Reading mutations in a nanobody against a pyridoxamine 5'-phosphate oxidase family protein

The target is a pyridoxamine 5'-phosphate oxidase family protein, possibly a single domain of it. The site consists mostly of strands, with neighbouring loops and part of a helix.

Target sequence: MTTTPMPVLEELSAAEALRLMAGVPVGRVVFTEGALPAIRPVHFVLDDGGIVFRIVGAQRLADGLHNTVVAFQTDEYQADRGDGWTVTATGHATRITDQDEIARLARQLPLPWSDRGHMFRIEPELVTGRRLTR

Starting nanobody sequence: QVQLVESGGGLVQAGGSLRLSCAASGFTFSNYAMYWYRQAPGKEREWVAAIGVLGGRARYADSVKGRFTISRDNAKNTVYLQMNSLKPEDTAVYYCNVPAAFGGLLGPSYWGQGTQVTVSA

Predicted complex (target, then binder):
Amino acid sequence: MTTTPMPVLEELSAAEALRLMAGVPVGRVVFTEGALPAIRPVHFVLDDGGIVFRIVGAQRLADGLHNTVVAFQTDEYQADRGDGWTVTATGHATRITDQDEIARLARQLPLPWSDRGHMFRIEPELVTGRRLTR
Amino acid sequence: QVQLVESGGGLVQAGGSLRLSCAASGFTFSNYAMYWYRQAPGKEREWVAAIGVLGGRARYADSVKGRFTISRDNAKNTVYLQMNSLKPEDTAVYYCNVPAAFGGLLGPSYWGQGTQVTVSA
């Protein structure tokens, strides 16, 4: 009789969490819209420890998101191995309006449809993560 | 429980320097950004500086840019504020702060007791 080892769930250090986040291209911005939770998948990059992304939407969405507390979640799960990780960063989202910064950061965001979006930076105020291993 | 203890305040002449320290305990220090605020008599508490997780990006209020430097030592669970070229307008009680995330909403922030900085002309 063989037993499959039970999965081990462990907390990630902030350093390992940020390193894992840097290795995936898509995350989820979690925010409040009209008193309801909202989640938007976005392409992102890390720039000097900040999370930079574009979000497509009306100007009203950009105005409402600016200077608010949001969460940003990334993960990766290997279903065939039964392991993976999740990382969440919580902090204020601030719209980037400086055109030189937008141009520089846009070159780091390689998806073509994003030119119709609003560019934001989240400064992480809290970073947590969990890893599941078999 | 969370504890933040500021030290290093005092009386200094304009143009002088002070280094503030904030010793933190009761939470996983390296997971959090850390902040300095100040409150002058009769005024609202105002943000002064922030330092990101693991000593990442530092940010400053316009009134202190170029004069103040925030830093952290994760091995000592301590955040610092080096204050140079001090002006009488910098006179305030200085507080360190760690933000609290609670129940999907921002809960009460944790604050220290503060340390008095007085800059004489």
């Amino acid at each position: 009789m063989t037993t499959t080892p039970m999965p081990v769930l462990e907390e990630l250090s902030a350093a390992e969490a940020l390193r894992l986040m840097a290795g995936v291209p898509v995350g989820r911005v979690v925010f409040t819209e009209g008193a309801l939770p909202a989640i938007r998948p976005v392409h992102f990059v890390l720039d000097d420890g900040g999370i930079v992304f574009r979000i497509v939407g009306a100007q009203r969405l950009a105005d409402g998101l600016h200077n608010t507390v949001v969460a940003f979640q990334t993960d990766e799960y290997q279903a065939d191995r039964g392991d993976g990780w999740t990382v969440t960063a919580t902090g204020h989202a601030t719209r980037i309006t400086d055109q030189d910064e937008i141009a520089r950061l846009a070159r780091q965001l390689p998806l073509p449809w994003s030119d119709r979006g609003h560019m934001f930076r989240i400064e992480p105020e809290l970073v947590t993560g969990r890893r599941l291993t078999r | 429980q969370v504890q933040l203890v500021e030290s290093g305040g005092g009386l200094v002449q304009a143009g002088g320097s002070l280094r503030l320290s904030c010793a933190a305990s009761g939470f996983t220090f390296s997971n959090y950004a850390m902040y300095w605020y100040r409150q002058a008599p009769g005024k609202e508490r105002e943000w002064v500086a922030a330092i990101g997780v693991l000593g990442g990006r530092a940010r400053y209020a316009d009134s202190v840019k170029g004069r103040f430097t925030i830093s952290r030592d994760n091995a000592k669970n301590t955040v610092y504020l080096q204050m140079n070229s001090l002006k009488p307008e910098d006179t305030a009680v200085y507080y360190c702060n760690v933000p609290a995330a609670f129940g999907g909403l921002l809960g009460p922030s944790y604050w220290g007791q503060g340390t008095q900085v007085t800059v004489s002309a």

All structures and outcomes here are computed predictions, and experiments might show different effects on binding. Numbering runs sequentially along each chain, without an antibody numbering scheme. Every mutation is in the binder, and each trial is compared with the working design, the best so far.

Trial 1. Gly52 in CDR2 has no steady contact with the target. What does p.Gly52Ser do?

Result: The variant ranks better and becomes the working design. Ser52 makes no steady contact either, but binder Arg57 gains a salt bridge to target Asp48, while binder Arg59 stops packing against target Glu123. Serine, being less flexible than glycine, may act by adjusting the loop.

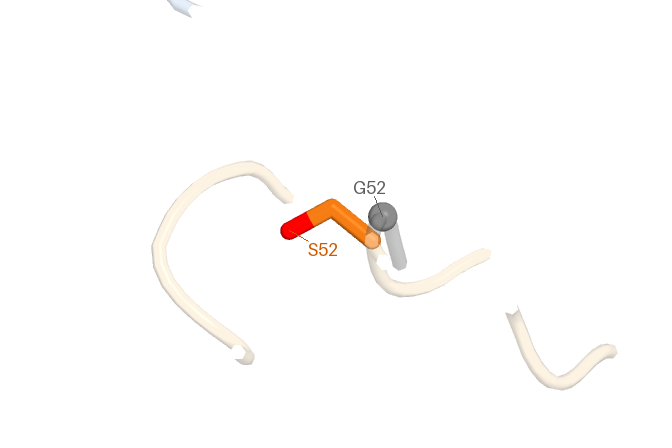
The p.Gly52Ser site, with no target residue near enough to draw; close-ups show old side chains in gray, new ones in orange and target residues in blue. Each close-up shows one of several predicted models, with close polar atoms joined by dashes; the text counts only contacts that most of the models share.

Trial 2. Tyr32 in CDR1 rests against target Leu126. How does p.Tyr32Arg fare?

Result: It scores far below the working design, and the complex cannot be modelled reliably. A flexible, charged side chain probably covers the leucine less well than an aromatic ring.

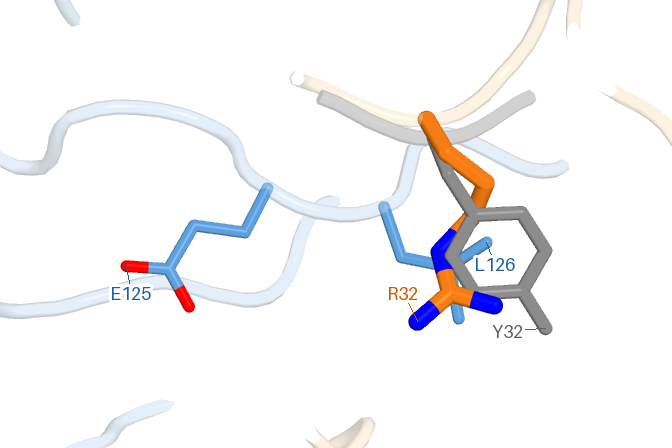
The p.Tyr32Arg mutation beside target Glu125 and Leu126.

Trial 3. Ala33 in CDR1 lies against target Glu125, their backbones hydrogen-bonded. Arg57 in CDR2 forms salt bridges with target Asp48 and Glu123, packs against the latter and sits near the like-charged target Arg121. What follows from p.Ala33His with p.Arg57Tyr?

Result: The pair ranks far worse, leaving the binder's placement uncertain. Histidine may crowd the backbone pairing, and tyrosine cannot form salt bridges. Either could be responsible.

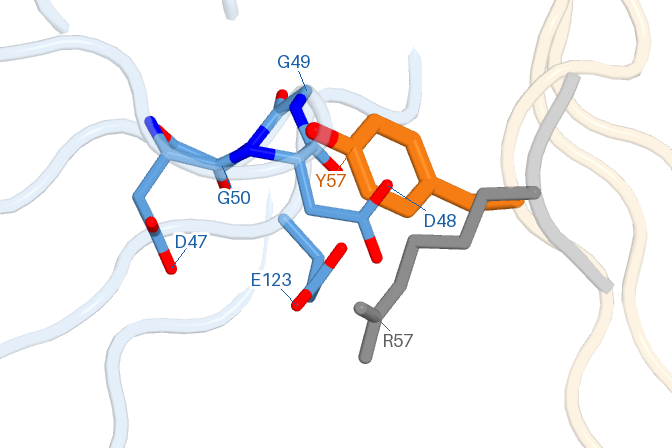
The p.Arg57Tyr mutation, overlaid on the earlier design's pose, near target Asp47, Asp48, Gly49, Gly50 and Glu123.

Trial 4. Leu54 in CDR2 nestles against Ala14, Ala15 and Leu18 of the target helix, while Gly104 in CDR3 grazes target Thr90. What happens with p.Leu54Gly and p.Gly104Asn?

Result: Together they score far below the working design, with no dependable pose. Removing the hydrophobic side chain from the helix is a plausible cause, though the asparagine may contribute.

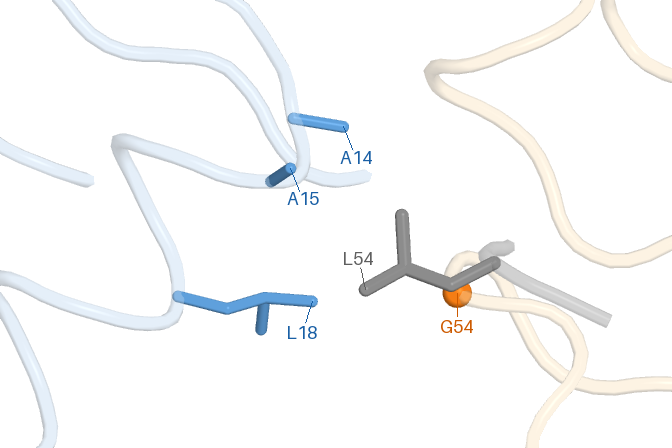
The p.Leu54Gly mutation beside target Ala14, Ala15 and Leu18.

Trial 5. Leu105 in CDR3 only brushes target Val69. How does p.Leu105Met compare?

Result: It ranks about the same, and the leucine stays. Met105 has no steady contact, and binder Val53 loses its packing on target Val127. Position 105 appears to contribute little directly.

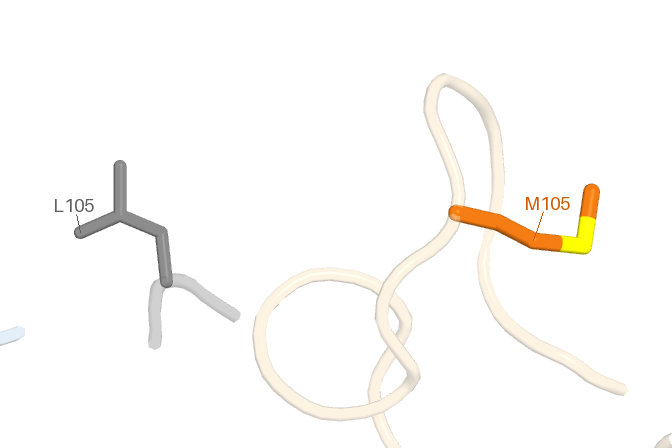
The p.Leu105Met site, with the old binder overlaid on the new pose and no target residue near enough to draw.

Trial 6. Val53 in CDR2 sits against target Val127. What is the effect of p.Val53Asp?

Result: This variant ranks worse, and its pose is uncertain. A carboxylate is costly to bury against valine, and nearby target Glu125 may repel it.

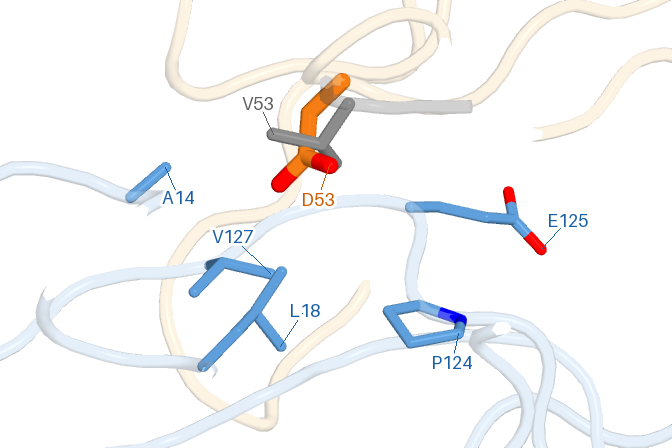
The p.Val53Asp mutation, overlaid on the earlier design's pose, near target Ala14, Leu18, Pro124, Glu125 and Val127.

Trial 7. Ala100 in CDR3 makes no lasting contact with the target. Where does p.Ala100Asp land?

Result: It scores far below the working design, and no trustworthy complex emerges. The contacts do not explain this, though the negative charge might disturb CDR3 or suit the acidic target poorly.

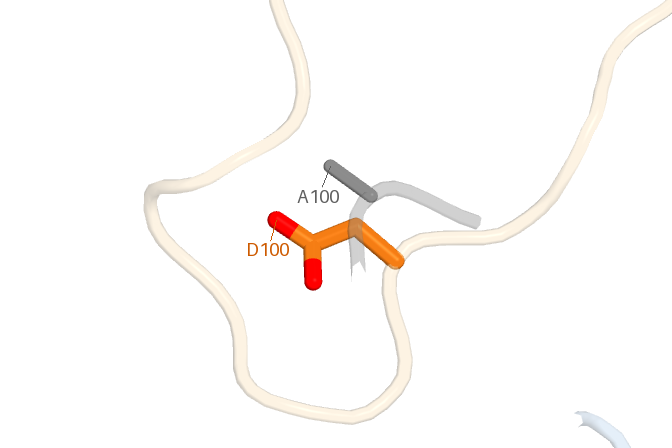
The p.Ala100Asp site, with no target residue near enough to draw.

Trial 8. Ala101 in CDR3 lightly touches target Leu126. What does p.Ala101Phe do?

Result: It scores above the working design and is carried forward. Phe101 packs against target Val69, Thr90, Glu125 and Leu126. The broad ring seems to cover a largely nonpolar surface that alanine hardly reaches.

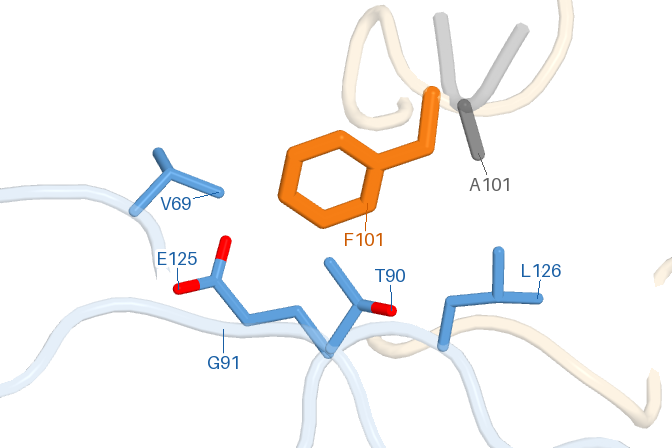
The p.Ala101Phe mutation among target Val69, Thr90, Gly91, Glu125 and Leu126.

Trial 9. In CDR3, Pro99 grazes target Glu125, and Gly104 now lacks any steady contact. How do p.Pro99Lys and p.Gly104Ile fare together?

Result: The pair ranks better, and both join the working design. Lys99 still only grazes Glu125, whereas Ile104 settles against target Val30, Phe31, Thr32, Val70 and Ala71. This hydrophobic packing is the likelier explanation, but neither mutation is tested alone.

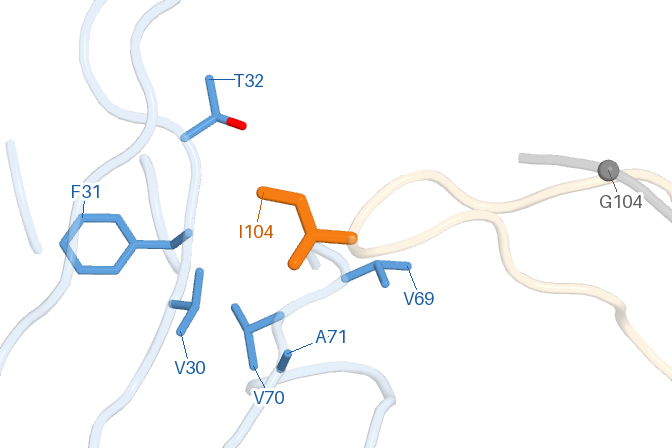
The p.Gly104Ile mutation, with the old binder overlaid on the new pose, among target Val30, Phe31, Thr32, Val69, Val70 and Ala71.

Trial 10. Binder Arg57 forms salt bridges with target Asp48 and Glu123, and binder Phe101 covers target Val69, Thr90, Glu125 and Leu126. What comes of p.Arg57Tyr with p.Phe101Val?

Result: The combination ranks far worse and cannot be placed with confidence. It gives up both a complementary charge and a broad ring, so the cost of each is unknown.

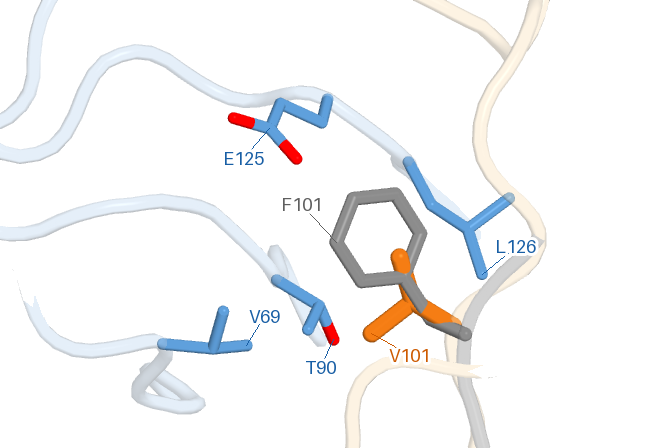
The p.Phe101Val mutation beside target Val69, Thr90, Glu125 and Leu126.

Trial 11. Binder Tyr32 still leans on target Leu126. How does p.Tyr32Gly compare?

Result: The variant scores far below the working design. Gly32 only skims target Glu125 and Leu126. Taken with the arginine variant, this suggests that the ring's packing matters, though glycine may also loosen CDR1.

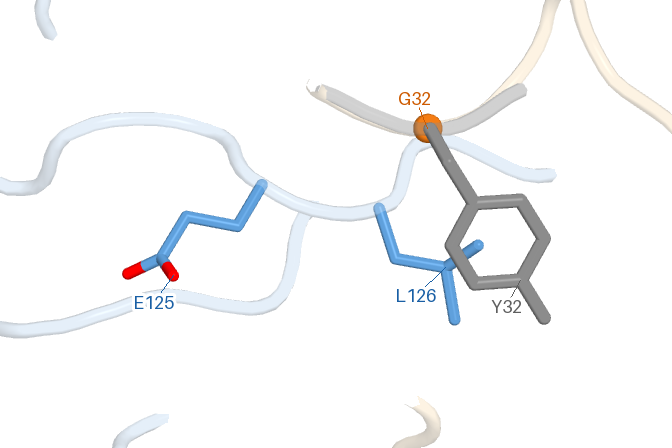
The p.Tyr32Gly mutation beside target Glu125 and Leu126.

Trial 12. Arg59 in CDR2 brushes target Glu123, and Leu106 in CDR3 lightly touches target Val69 and His92. What happens with p.Arg59Asn and p.Leu106Glu?

Result: The pair ranks worse. Asn59 has no steady contact, while Glu106 packs on Val69 and hydrogen-bonds to His92. That bond may not repay the cost of putting a charge against valine, or of losing a positive charge near Glu123.

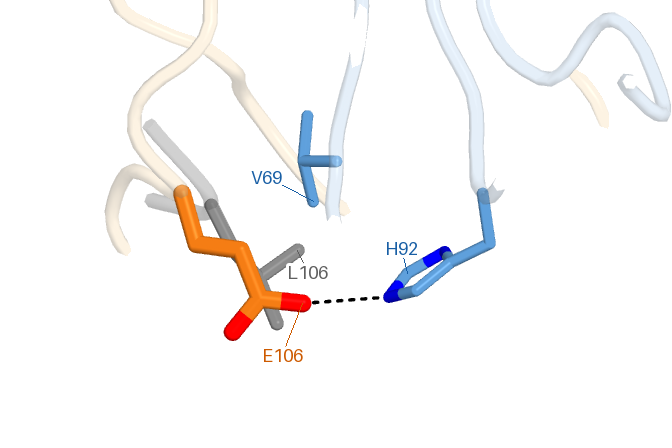
The p.Leu106Glu mutation beside target Val69 and His92.

Trial 13. Binder Phe101 lies across target Val69, Thr90, Glu125 and Leu126. What does p.Phe101Pro do?

Result: It scores far below the working design, without a reliable pose. Proline probably covers too little of the patch and may also distort the CDR3 backbone.

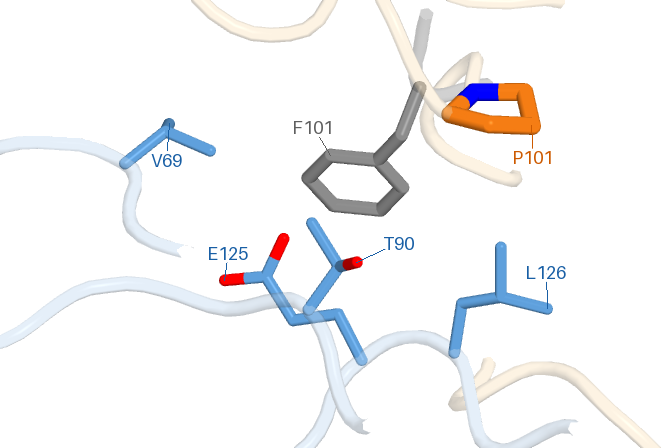
The p.Phe101Pro mutation beside target Val69, Thr90, Glu125 and Leu126.

Trial 14. With binder Phe101 touching those same four target residues, how does p.Phe101Leu fare?

Result: Leucine ranks far worse. It packs on target Thr90, Glu125 and Leu126 but not Val69, and binder Tyr35 loses its hydrogen bond to Glu125. Hydrophobicity alone seems insufficient here, with the ring's reach and flat shape likely to matter.

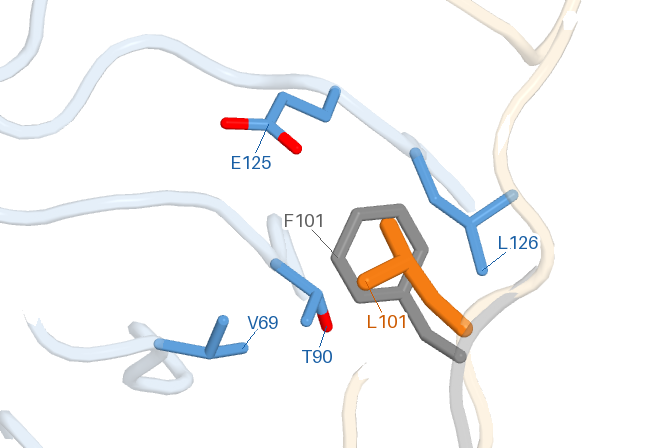
The p.Phe101Leu mutation beside target Val69, Thr90, Glu125 and Leu126.

Trial 15. Neither Ala100 nor Phe102 in CDR3 touches the target steadily. What follows from p.Ala100Asn with p.Phe102Arg?

Result: The pair scores above the working design and replaces it. Neither new residue makes a steady contact, but binder Val53 gains packing on target Glu125, and binder Leu106 on target Val69. The benefit may come through loop shape or overall charge, and cannot be assigned to either mutation. Asparagine resembles aspartate in size, hinting that charge lies behind the outcome of trial 7.

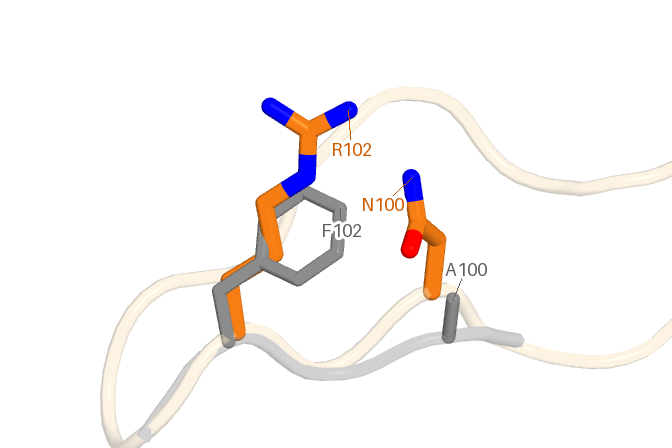
The p.Ala100Asn and p.Phe102Arg sites, with no target residue near enough to draw.

Trial 16. Asn31 in CDR1 packs against target Val127, their backbones hydrogen-bonded. Binder Phe101 covers target Val69, Thr90, Gly91, Glu125 and Leu126. How do p.Asn31Ser and p.Phe101Pro fare?

Result: They rank far worse, and the modelled arrangement is doubtful. The proline has a similarly large effect alone, so this says little about serine at position 31.

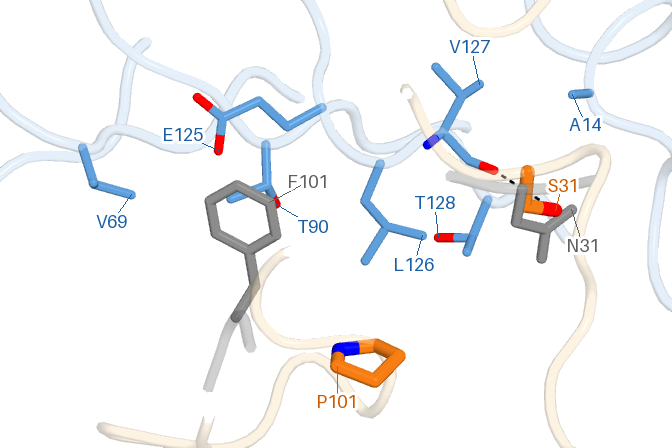
The p.Asn31Ser and p.Phe101Pro mutations near target Ala14, Val69, Thr90, Glu125, Leu126, Val127 and Thr128.

The best design overall comes from trial 15 and carries p.Gly52Ser, p.Pro99Lys, p.Ala100Asn, p.Ala101Phe, p.Phe102Arg and p.Gly104Ile. It ranks far better than the starting nanobody, and its interface is predicted with confidence.

Final sequence: QVQLVESGGGLVQAGGSLRLSCAASGFTFSNYAMYWYRQAPGKEREWVAAISVLGGRARYADSVKGRFTISRDNAKNTVYLQMNSLKPEDTAVYYCNVKNFRGILLGPSYWGQGTQVTVSA

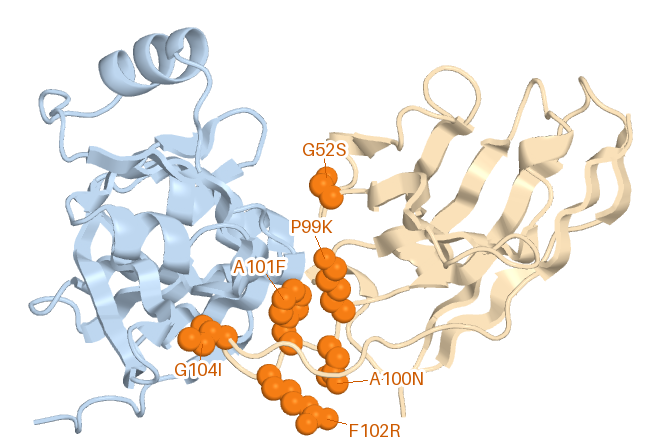
The whole final complex, with the target in pale blue, the binder in pale orange and side chains that differ from the start as orange spheres.

The predictions favor a binder that pairs with the target strand from Glu125 to Val127 and packs nonpolar side chains around it. Binder Asn31 and Ala33 supply the backbone hydrogen bonds, and Tyr35 adds a bond to target Glu125. The clearest preferences are aromatic: binder Tyr32 against target Leu126, and binder Phe101 spanning target Val69 to Leu126. Binder Val53 suits target Val127. With support only from paired mutations, the predictions also favor binder Leu54 on the helix, Ile104 on the patch around target Phe31 and Val70, Leu106 on target Val69, and a positive Arg57 between target Asp48 and Glu123.

They argue against giving up either ring, even for leucine at binder position 101, and against aspartate at binder positions 53 and 100. Bulk at binder position 33 and glutamate at 106 are also suspect, though neither is tested alone.